The target is a GNAT family acetyltransferase from Porphyromonas.

Target sequence: MTDLFSSEQVRLRALEPEDLDFLYLWENDAELRESGNMLVPIGRNRLKEYIEKSSEGLMELGMMRLVICLSDDDKPVGAIDLYEYDAFHRRVAVGLFVIPEYRRLGIAVESLRKISHYVLDYLRLHQIIAYVLEDNKPSRMLFEAAGFEHTATLRQWMWHAGDYSDVLLYQLWKR

Starting minibinder sequence: GERRKPTEEELREYKAAAKPVVEFFIRMGDRIGSLTDEEEEELDRLVADANAKKREAGITDAEQIDYLRAAREALR

A model of the two together, with the target as the first chain:
């Protein structure tokens, strides 16, 4: 494990086959899925693809998933995704999720800062972006705390909870 | 309010629902990317049952992780 993916509190690691046990339960839990920042649920086919190809990088697959673990005991407490990779414009989208018991402990913001550093400073992409449902105040606060700027609102962008919802576009780019 | 703890029976029912999920993934191994329609339906049922039992028992997501990891270790 490298300093790129580790801190005092969190460790980001690649998916392992054993992670399917909880990832499938998380992805199919409507209450948990609604509270996370996953605007488009990762279907079971894409989850299997992540596991099968976890050794391949973002540039090869156009996507990457890491498990958010506690540094103390490697307990998995969330996941972070890079998706919508665009090599020509050098940008990528991010989504992440931390289980409720570990929210408001700085884990999500620390993980987001680590992945942003990886994207901007190691991979040298120009920007990392996020899509956040308008009424998801915890996620809005999270991205703002990590230095993302709300730059656009996509009106009626997502079918969610029986209605169409606005989506806020957040951006963080190398200045 | 304080979070209630699951009863011993609720915990047993949850563990009985969660174990088959772990067993399914162990059994499928590398085939997880190419499940048949019947296998996909089985997985859907197992996952739905485990999540329902979690809700009924008031088991937290953090506790679920601990129980799933214990189940997998026991099946080694």
């Amino acid at each position: 494990m490298t300093d790129l993916f580790s801190s005092e509190q969190v460790r980001l690691r690649a998916l392992e086959p054993e992670d399917l046990d909880f990832l499938y339960l998380w992805e199919n839990d409507a209450e948990l899925r609604e509270s996370g920042n996953m605007l488009v649920p990762i279907g079971r086919n894409r989850l299997k693809e992540y596991i099968e190809k976890s050794s391949e990088g973002l540039m090869e697959l156009g996507m990457m998933r890491l498990v958010i673990c506690l540094s103390d005991d490697d307990k998995p407490v969330g996941a972070i995704d890079l998706y919508e990779y665009d090599a020509f414009h050098r940008r990528v989208a991010v989504g992440l999720f931390v289980i409720p018991e570990y929210r408001r402990l700085g884990i999500a913001v620390e993980s987001l800062r680590k992945i942003s550093h990886y994207v901007l400073d190691y991979l040298r992409l120009h920007q990392i972006i996020a899509y956040v449902l308008e009424d998801n105040k915890p996620s809005r606060m999270l991205f703002e705390a990590a230095g993302f700027e709300h730059t656009a609102t996509l009106r009626q962008w997502m079918w969610h909870a029986g209605d169409y919802s606005d989506v806020l576009l957040y951006q963080l780019w190398k200045r | 309010g304080e979070r209630r703890k699951p009863t011993e029976e609720e915990l047993r029912e949850y563990k009985a629902a969660a174990k088959p999920v772990v067993e399914f993934f162990i059994r499928m191994g590398d085939r997880i990317g190419s499940l048949t329609d019947e296998e996909e339906e089985e997985l859907d049922r197992l996952v739905a049952d485990a999540n329902a039992k979690k809700r009924e028992a008031g088991i937290t997501d953090a506790e679920q992780i601990d129980y799933l990891r214990a189940a997998r270790e026991a099946l080694r």

All structures here are predicted, and every effect on binding is computed from them rather than measured.

## Design 1

Problem: How does the starting binder respond to F25S/D61E/A62I, with one replacement in helix 1 and two in helix 3?

Solution: It is predicted to bind more weakly, so the starting design stays. Binder F25 lies against target L20, D21 and Y24, whereas serine offers only a hydrogen bond to D21. Binder E61 keeps a negative charge near target D29, and I62 trades backbone hydrogen bonds to target K75 and E101 for packing against K75, I99 and Y102. Lost packing and lost hydrogen bonds could both contribute.

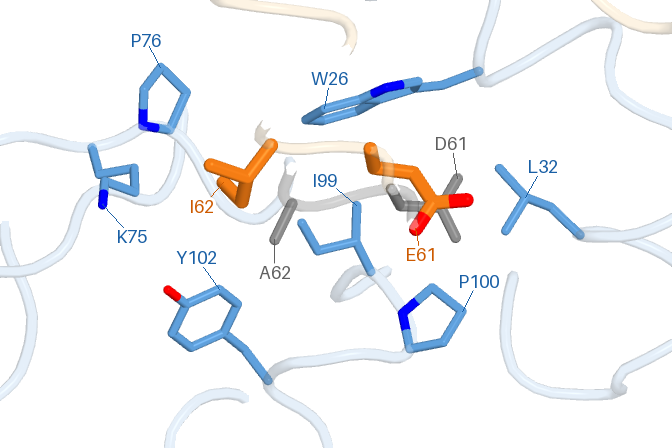
D61E and A62I, with old side chains in gray, new ones in orange and target residues, including W26, L32, K75 and I99, in blue. Here and below, any dashes link polar atoms that lie close in one sampled model; the discussion ignores those that don't recur across predictions.

## Design 2

Problem: What does F25L alone do in helix 1 of the starting binder?

Solution: Predicted affinity decreases, and F25 is retained. Leucine touches the same target residues as phenylalanine, L20, D21 and Y24, and binder N51 even adds packing against target L25. A flat ring and a branched chain can fit one surface differently, but the contacts do not explain this loss.

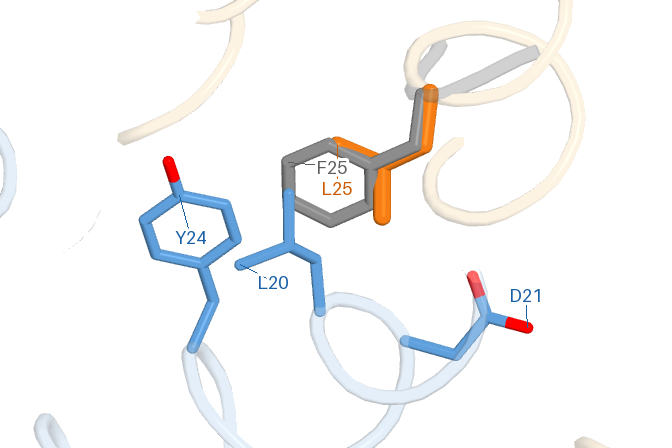
F25L beside target L20, D21 and Y24.

## Design 3

Problem: V22R puts a long, positive side chain into helix 1. What follows?

Solution: The replacement is predicted to be severely damaging and is dropped. Binder V22 rests against target D21, but with arginine there is no reliable model of the complex. Arginine might seem a natural partner for aspartate, yet it may be too bulky for the space valine occupies.

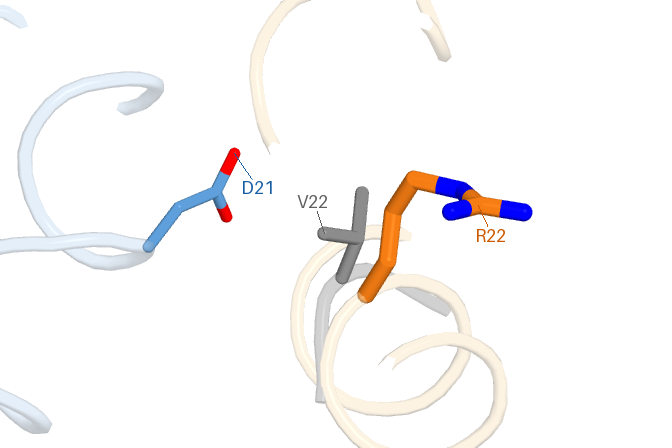
V22R laid onto the earlier design's pose, next to target D21.

## Design 4

Problem: What is the effect of R69I, which exchanges a charged residue in helix 3 for a hydrophobic one?

Solution: It is expected to enhance affinity, making this the best design so far. Binder R69 lies against target P76, which isoleucine only grazes. Elsewhere, binder V21 and N51 gain contact with target L25 and D29, respectively, and binder R72 hydrogen-bonds to the backbone of target E18, while binder V22 leaves target D21. The benefit may come from this resettling, since isoleucine's own contact does not account for it.

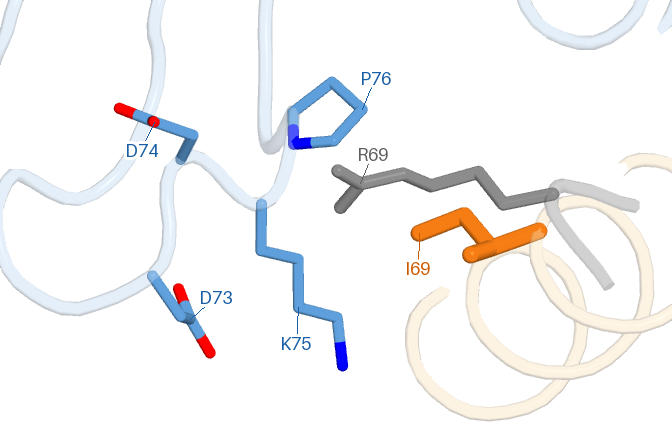
R69I near target D73, D74, K75 and P76.

## Design 5

Problem: With R69I carried forward, how does E40D/A62S/D66N in helices 2 and 3 fare?

Solution: Predicted affinity falls sharply, and none of the replacements is kept. Beforehand, binder E40 and D66 form salt bridges with target K48 and K75, respectively, and the backbone of binder A62 bonds to target K75 and E101. Afterward, the binder cannot be placed with confidence. Shortening one acid and neutralizing the other may disrupt both bridges, but no single replacement can be blamed.

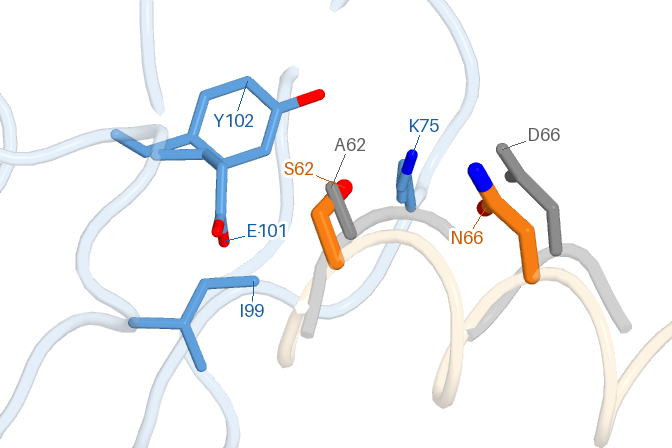
A62S and D66N laid onto the earlier design's pose, with target K75, I99, E101 and Y102.

## Design 6

Problem: What happens when R72V makes another arginine in helix 3 hydrophobic?

Solution: The design is predicted to bind far more weakly, so R72 stays. This arginine forms a salt bridge with target D21, leans on target E18 and hydrogen-bonds to its backbone. Valine scarcely reaches either residue, and binder I32, R55 and Q64 lose contacts too. This acidic patch probably needs a polar partner, which valine cannot supply.

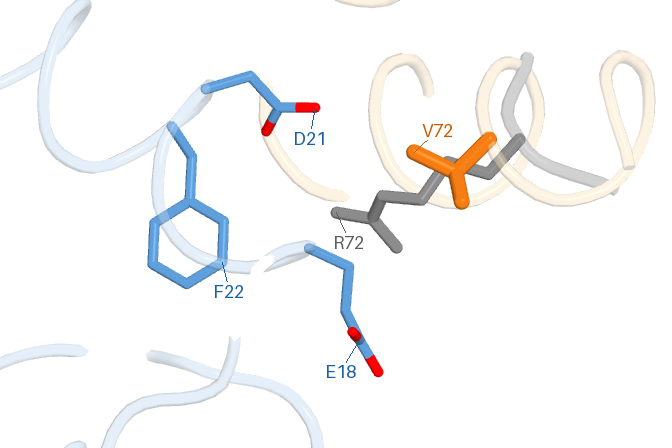
R72V with target E18, D21 and F22.

## Design 7

Problem: How does F25R, a positive charge in place of a ring in helix 1, compare with the best design so far?

Solution: It is expected to reduce affinity greatly and is discarded. Binder F25 covers target L20, D21 and Y24, while the arginine variant has no dependable bound arrangement. Despite the charge on target D21, its leucine and tyrosine neighbors appear to call for a nonpolar side chain.

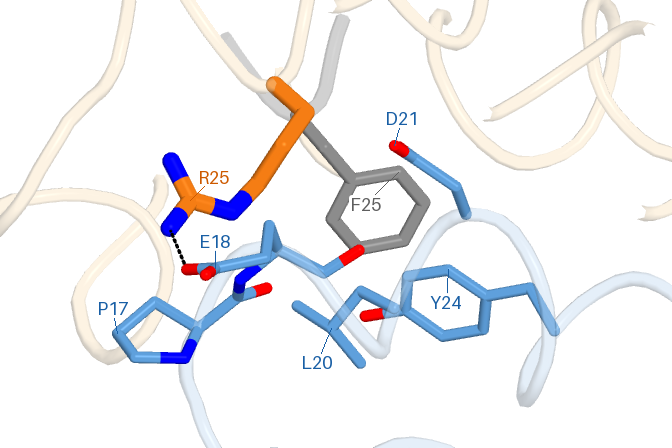
F25R among target P17, E18, L20, D21 and Y24.

## Design 8

Problem: D61N removes a charge from the start of helix 3 with little change in size. What is the result?

Solution: Predicted affinity increases, and D61N joins R69I in the best design so far. Binder D61 touches target L32, I99 and P100 but sits close to the acidic D29 and E101. Asparagine still meets target L32 and I99, and makes both side-chain and backbone hydrogen bonds with E101. Binder Q64 also switches from touching target L25 to bonding with W26. Exchanging repulsion for hydrogen bonding likely outweighs the contacts lost at binder I32 and A62.

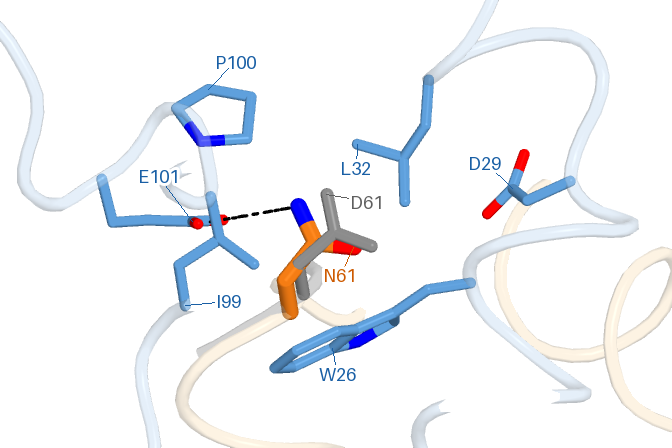
D61N surrounded by target W26, D29, L32, I99, P100 and E101.

## Design 9

Problem: What does T60N/N61Y/A62S do where the binder's loop enters helix 3?

Solution: The combination is predicted to be advantageous, and all three replacements carry forward. Binder N60 touches target E101, as threonine does. Binder Y61 keeps contact with target L32, I99 and E101, extends to W26, D29 and P100, and hydrogen-bonds to D29. Binder S62 adds hydrogen bonds to target K75 and Y102 and regains a backbone bond to E101. Broader packing and new bonds plausibly offset the lost salt bridge between binder K54 and target D29, though the credit cannot be divided.

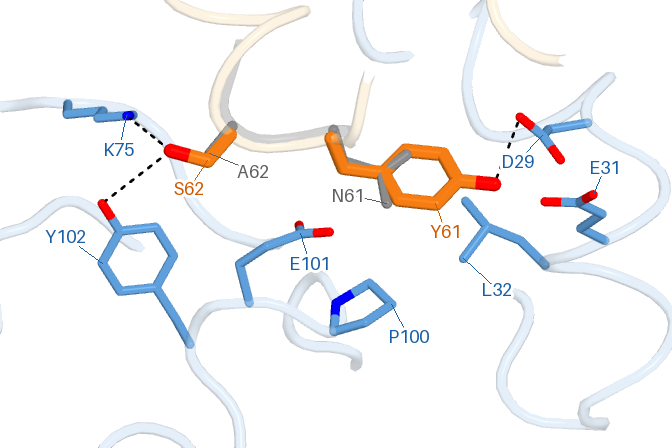
N61Y and A62S with target residues including D29, L32, K75, E101 and Y102.

## Design 10

Problem: How does F25L in helix 1 behave in this updated binder?

Solution: Here it is predicted to be tolerated, with no clear gain, so F25 remains. Both side chains again touch target L20, D21 and Y24. Binder V22 and L68 pick up contact with target D21, while binder R72 loses its bond to the backbone of target E18. The contrast with design 2 suggests that leucine's cost depends on the rest of the binder.

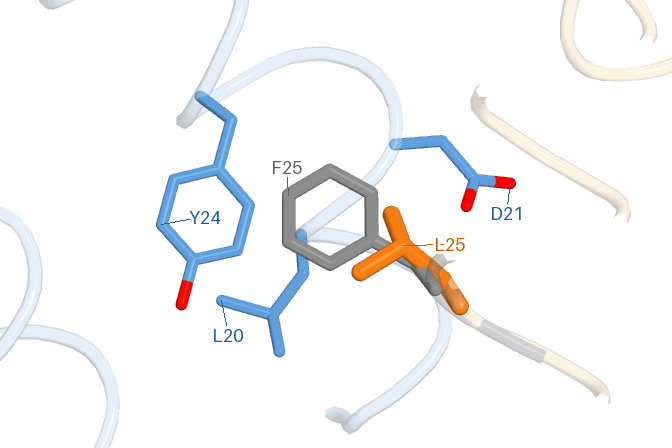
F25L against target L20, D21 and Y24.

## Design 11

Problem: What comes of D66Q/L68F/I69M in the middle of helix 3?

Solution: Much weaker binding is predicted, and the set is rejected. Binder Q66 still touches target K75 but lacks aspartate's salt bridge. Binder L68 contacts target F22 and L25, whereas F68 meets D21 and L25. Binder M69, like isoleucine, hardly reaches target P76. The missing bridge and the lost packing on target F22 are both plausible causes, but neither is tested alone.

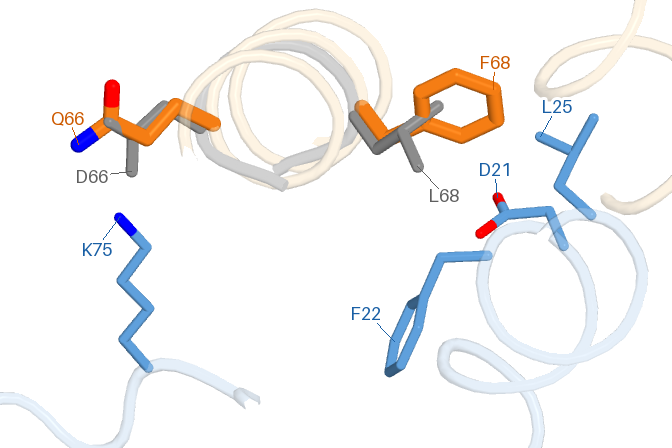
L68F and D66Q with target D21, F22, L25 and K75.

## Design 12

Problem: Y61F removes a hydroxyl group at the start of helix 3. How does the binder respond?

Solution: Predicted affinity is essentially unchanged, and Y61 stays. Phenylalanine preserves the packing against target W26, D29, L32, I99, P100 and E101, along with the backbone bond to E101. The hydrogen bond to target D29 disappears, but binder K54 regains its salt bridge to that residue. The hydroxyl seems dispensable, perhaps because the ring does most of the work or because the bridge compensates.

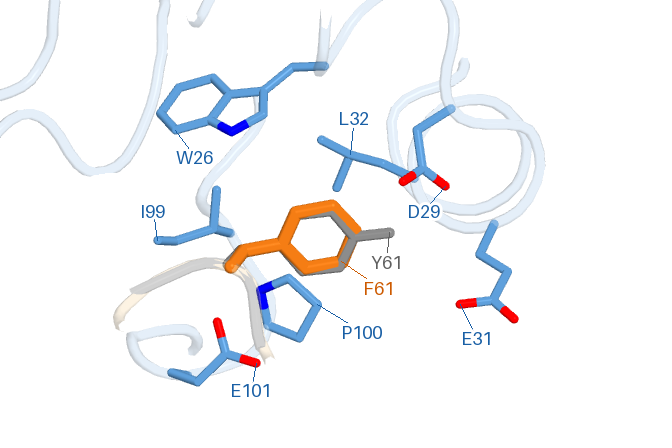
Y61F amid target residues including W26, D29, L32, I99 and E101.

## Design 13

Problem: What is the effect of L43I, which moves a side-chain branch in helix 2?

Solution: The design is predicted to bind about as tightly, and L43 is retained. Leucine rests on target Y24, while isoleucine only brushes target Y24 and R44. This particular contact apparently contributes little by itself.

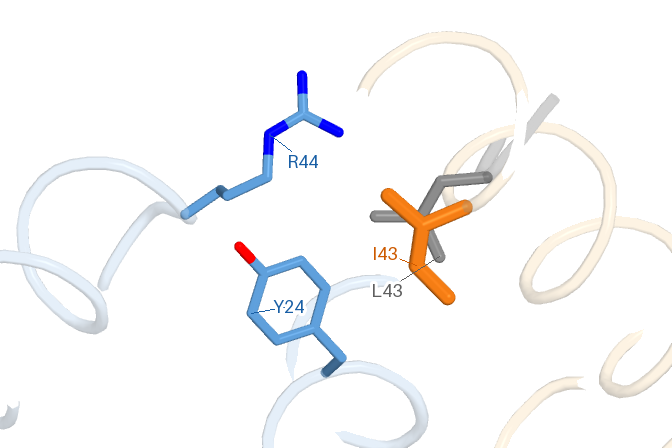
L43I near target Y24 and R44.

## Design 14

Problem: How does V21A/G33L/N51E, spanning helix 1, the following loop and helix 2, turn out?

Solution: It is predicted to be highly damaging and is set aside. In the best design so far, binder V21 touches target L25, binder G33 skims target R44, N45 and K48, and binder N51 hydrogen-bonds to the backbone of target L25 and N28. The variant yields no trustworthy complex. Alanine offers less packing surface, leucine may crowd the loop, and glutamate cannot donate hydrogen bonds as asparagine does. Any of these could be responsible.

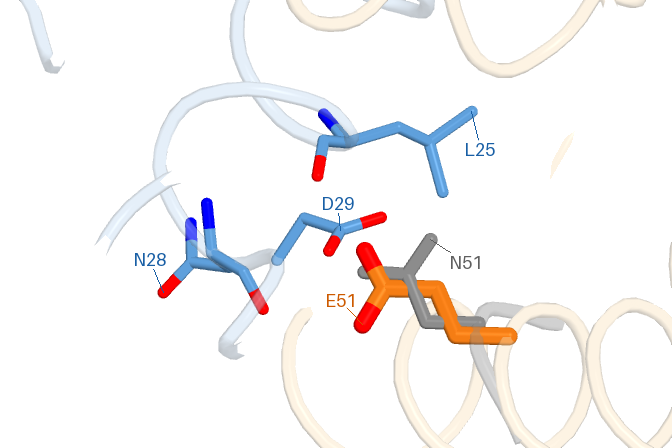
N51E laid onto the earlier design's pose, beside target L25, N28 and D29.

## Design 15

Problem: What happens when D30E lengthens an acidic side chain in the loop after helix 1?

Solution: No real change in affinity is expected, so D30 remains. Binder D30 makes a backbone hydrogen bond with target K48, while E30 has no consistent contact with the target. That bond therefore seems to matter little.

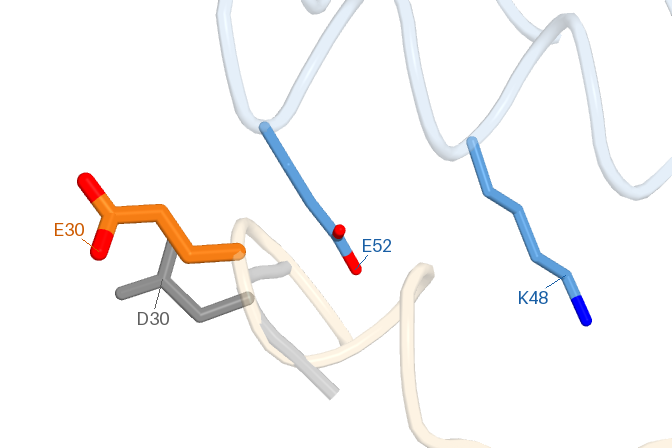
D30E with target K48 and E52.

## Design 16

Problem: R72N puts a short, neutral amide in helix 3. How does it compare with arginine?

Solution: The replacement is predicted to be tolerated but offers no advantage, so R72 is kept. Asparagine gives up arginine's contacts with target E18 and replaces the salt bridge to target D21 with a hydrogen bond. Meanwhile, binder R76 reaches target E18, and binder I65 meets target P76. Compared with R72V, this suggests that a polar link to target D21 matters more than the positive charge, although the neighbors may also compensate.

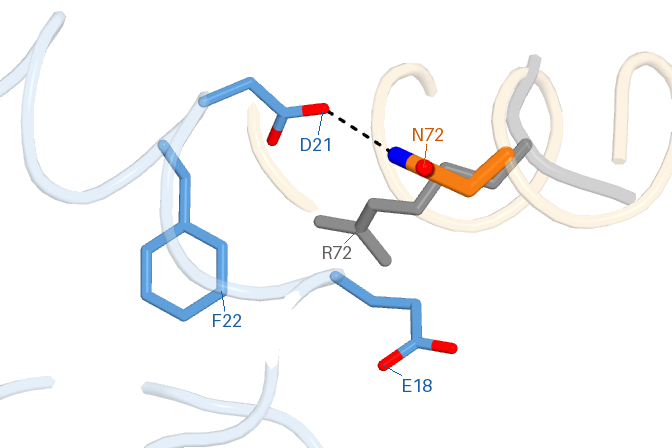
R72N beside target E18, D21 and F22.

## Design 17

Problem: What does F25T/L43V/R72E, with one replacement in each helix, do?

Solution: Predicted affinity decreases steeply, and the best design so far stands. Binder T25 still touches target L20, D21 and Y24, but with a smaller, more polar side chain. Binder V43 loses leucine's contact with target Y24. Binder E72 still touches target E18, but puts a negative charge beside target D21 in place of the salt bridge. Repulsion is a likely contributor, though it cannot be separated from the reduced packing.

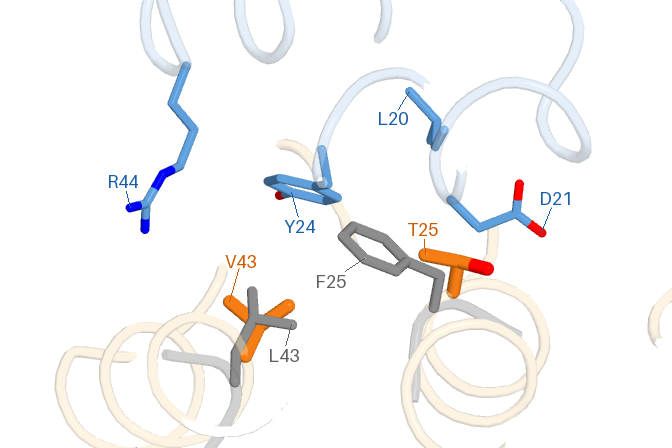
F25T and L43V with target L20, D21, Y24 and R44.

## The final design and what the target favors

The best design overall is design 9, which carries T60N/D61Y/A62S/R69I relative to the start. It is predicted to bind far more tightly than the starting binder, and its interface is modelled with confidence.

Final sequence: GERRKPTEEELREYKAAAKPVVEFFIRMGDRIGSLTDEEEEELDRLVADANAKKREAGINYSEQIDYLIAAREALR

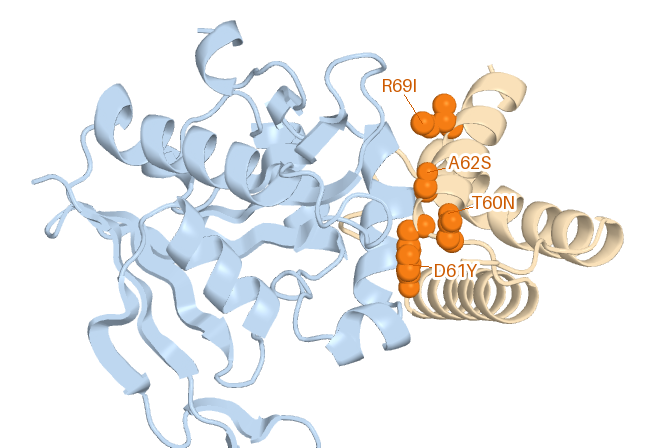
The whole final complex, with the target in pale blue, the binder in pale orange and side chains that differ from the start as orange spheres.

The predictions favor an interface carried largely by binder helix 3. Position 61 suits an uncharged side chain, with tyrosine or phenylalanine spanning target W26, L32 and I99 beside the acidic D29 and E101. Serine at binder position 62 supplies hydrogen bonds to target K75 and Y102, though it is never tested alone. Hydrophobic binder I65 and L68 cover target F22, and binder D66 pairs with target K75. Isoleucine is favored over arginine at binder position 69, while position 72 appears to need a hydrogen-bond donor for target D21, such as arginine or asparagine.

On the other helices, the predictions favor a sizeable nonpolar residue at binder position 25, most consistently phenylalanine, against target L20 and Y24. The best design also keeps binder E40 in a salt bridge with target R44, and the amide of binder N51 against the target backbone.

The predictions argue against arginine at binder positions 22 and 25, an acid at 61, and valine or probably an acid at 72. They also suggest care with binder E40, N51, D66 and L68, although these are replaced only in combinations, each expected to reduce affinity greatly.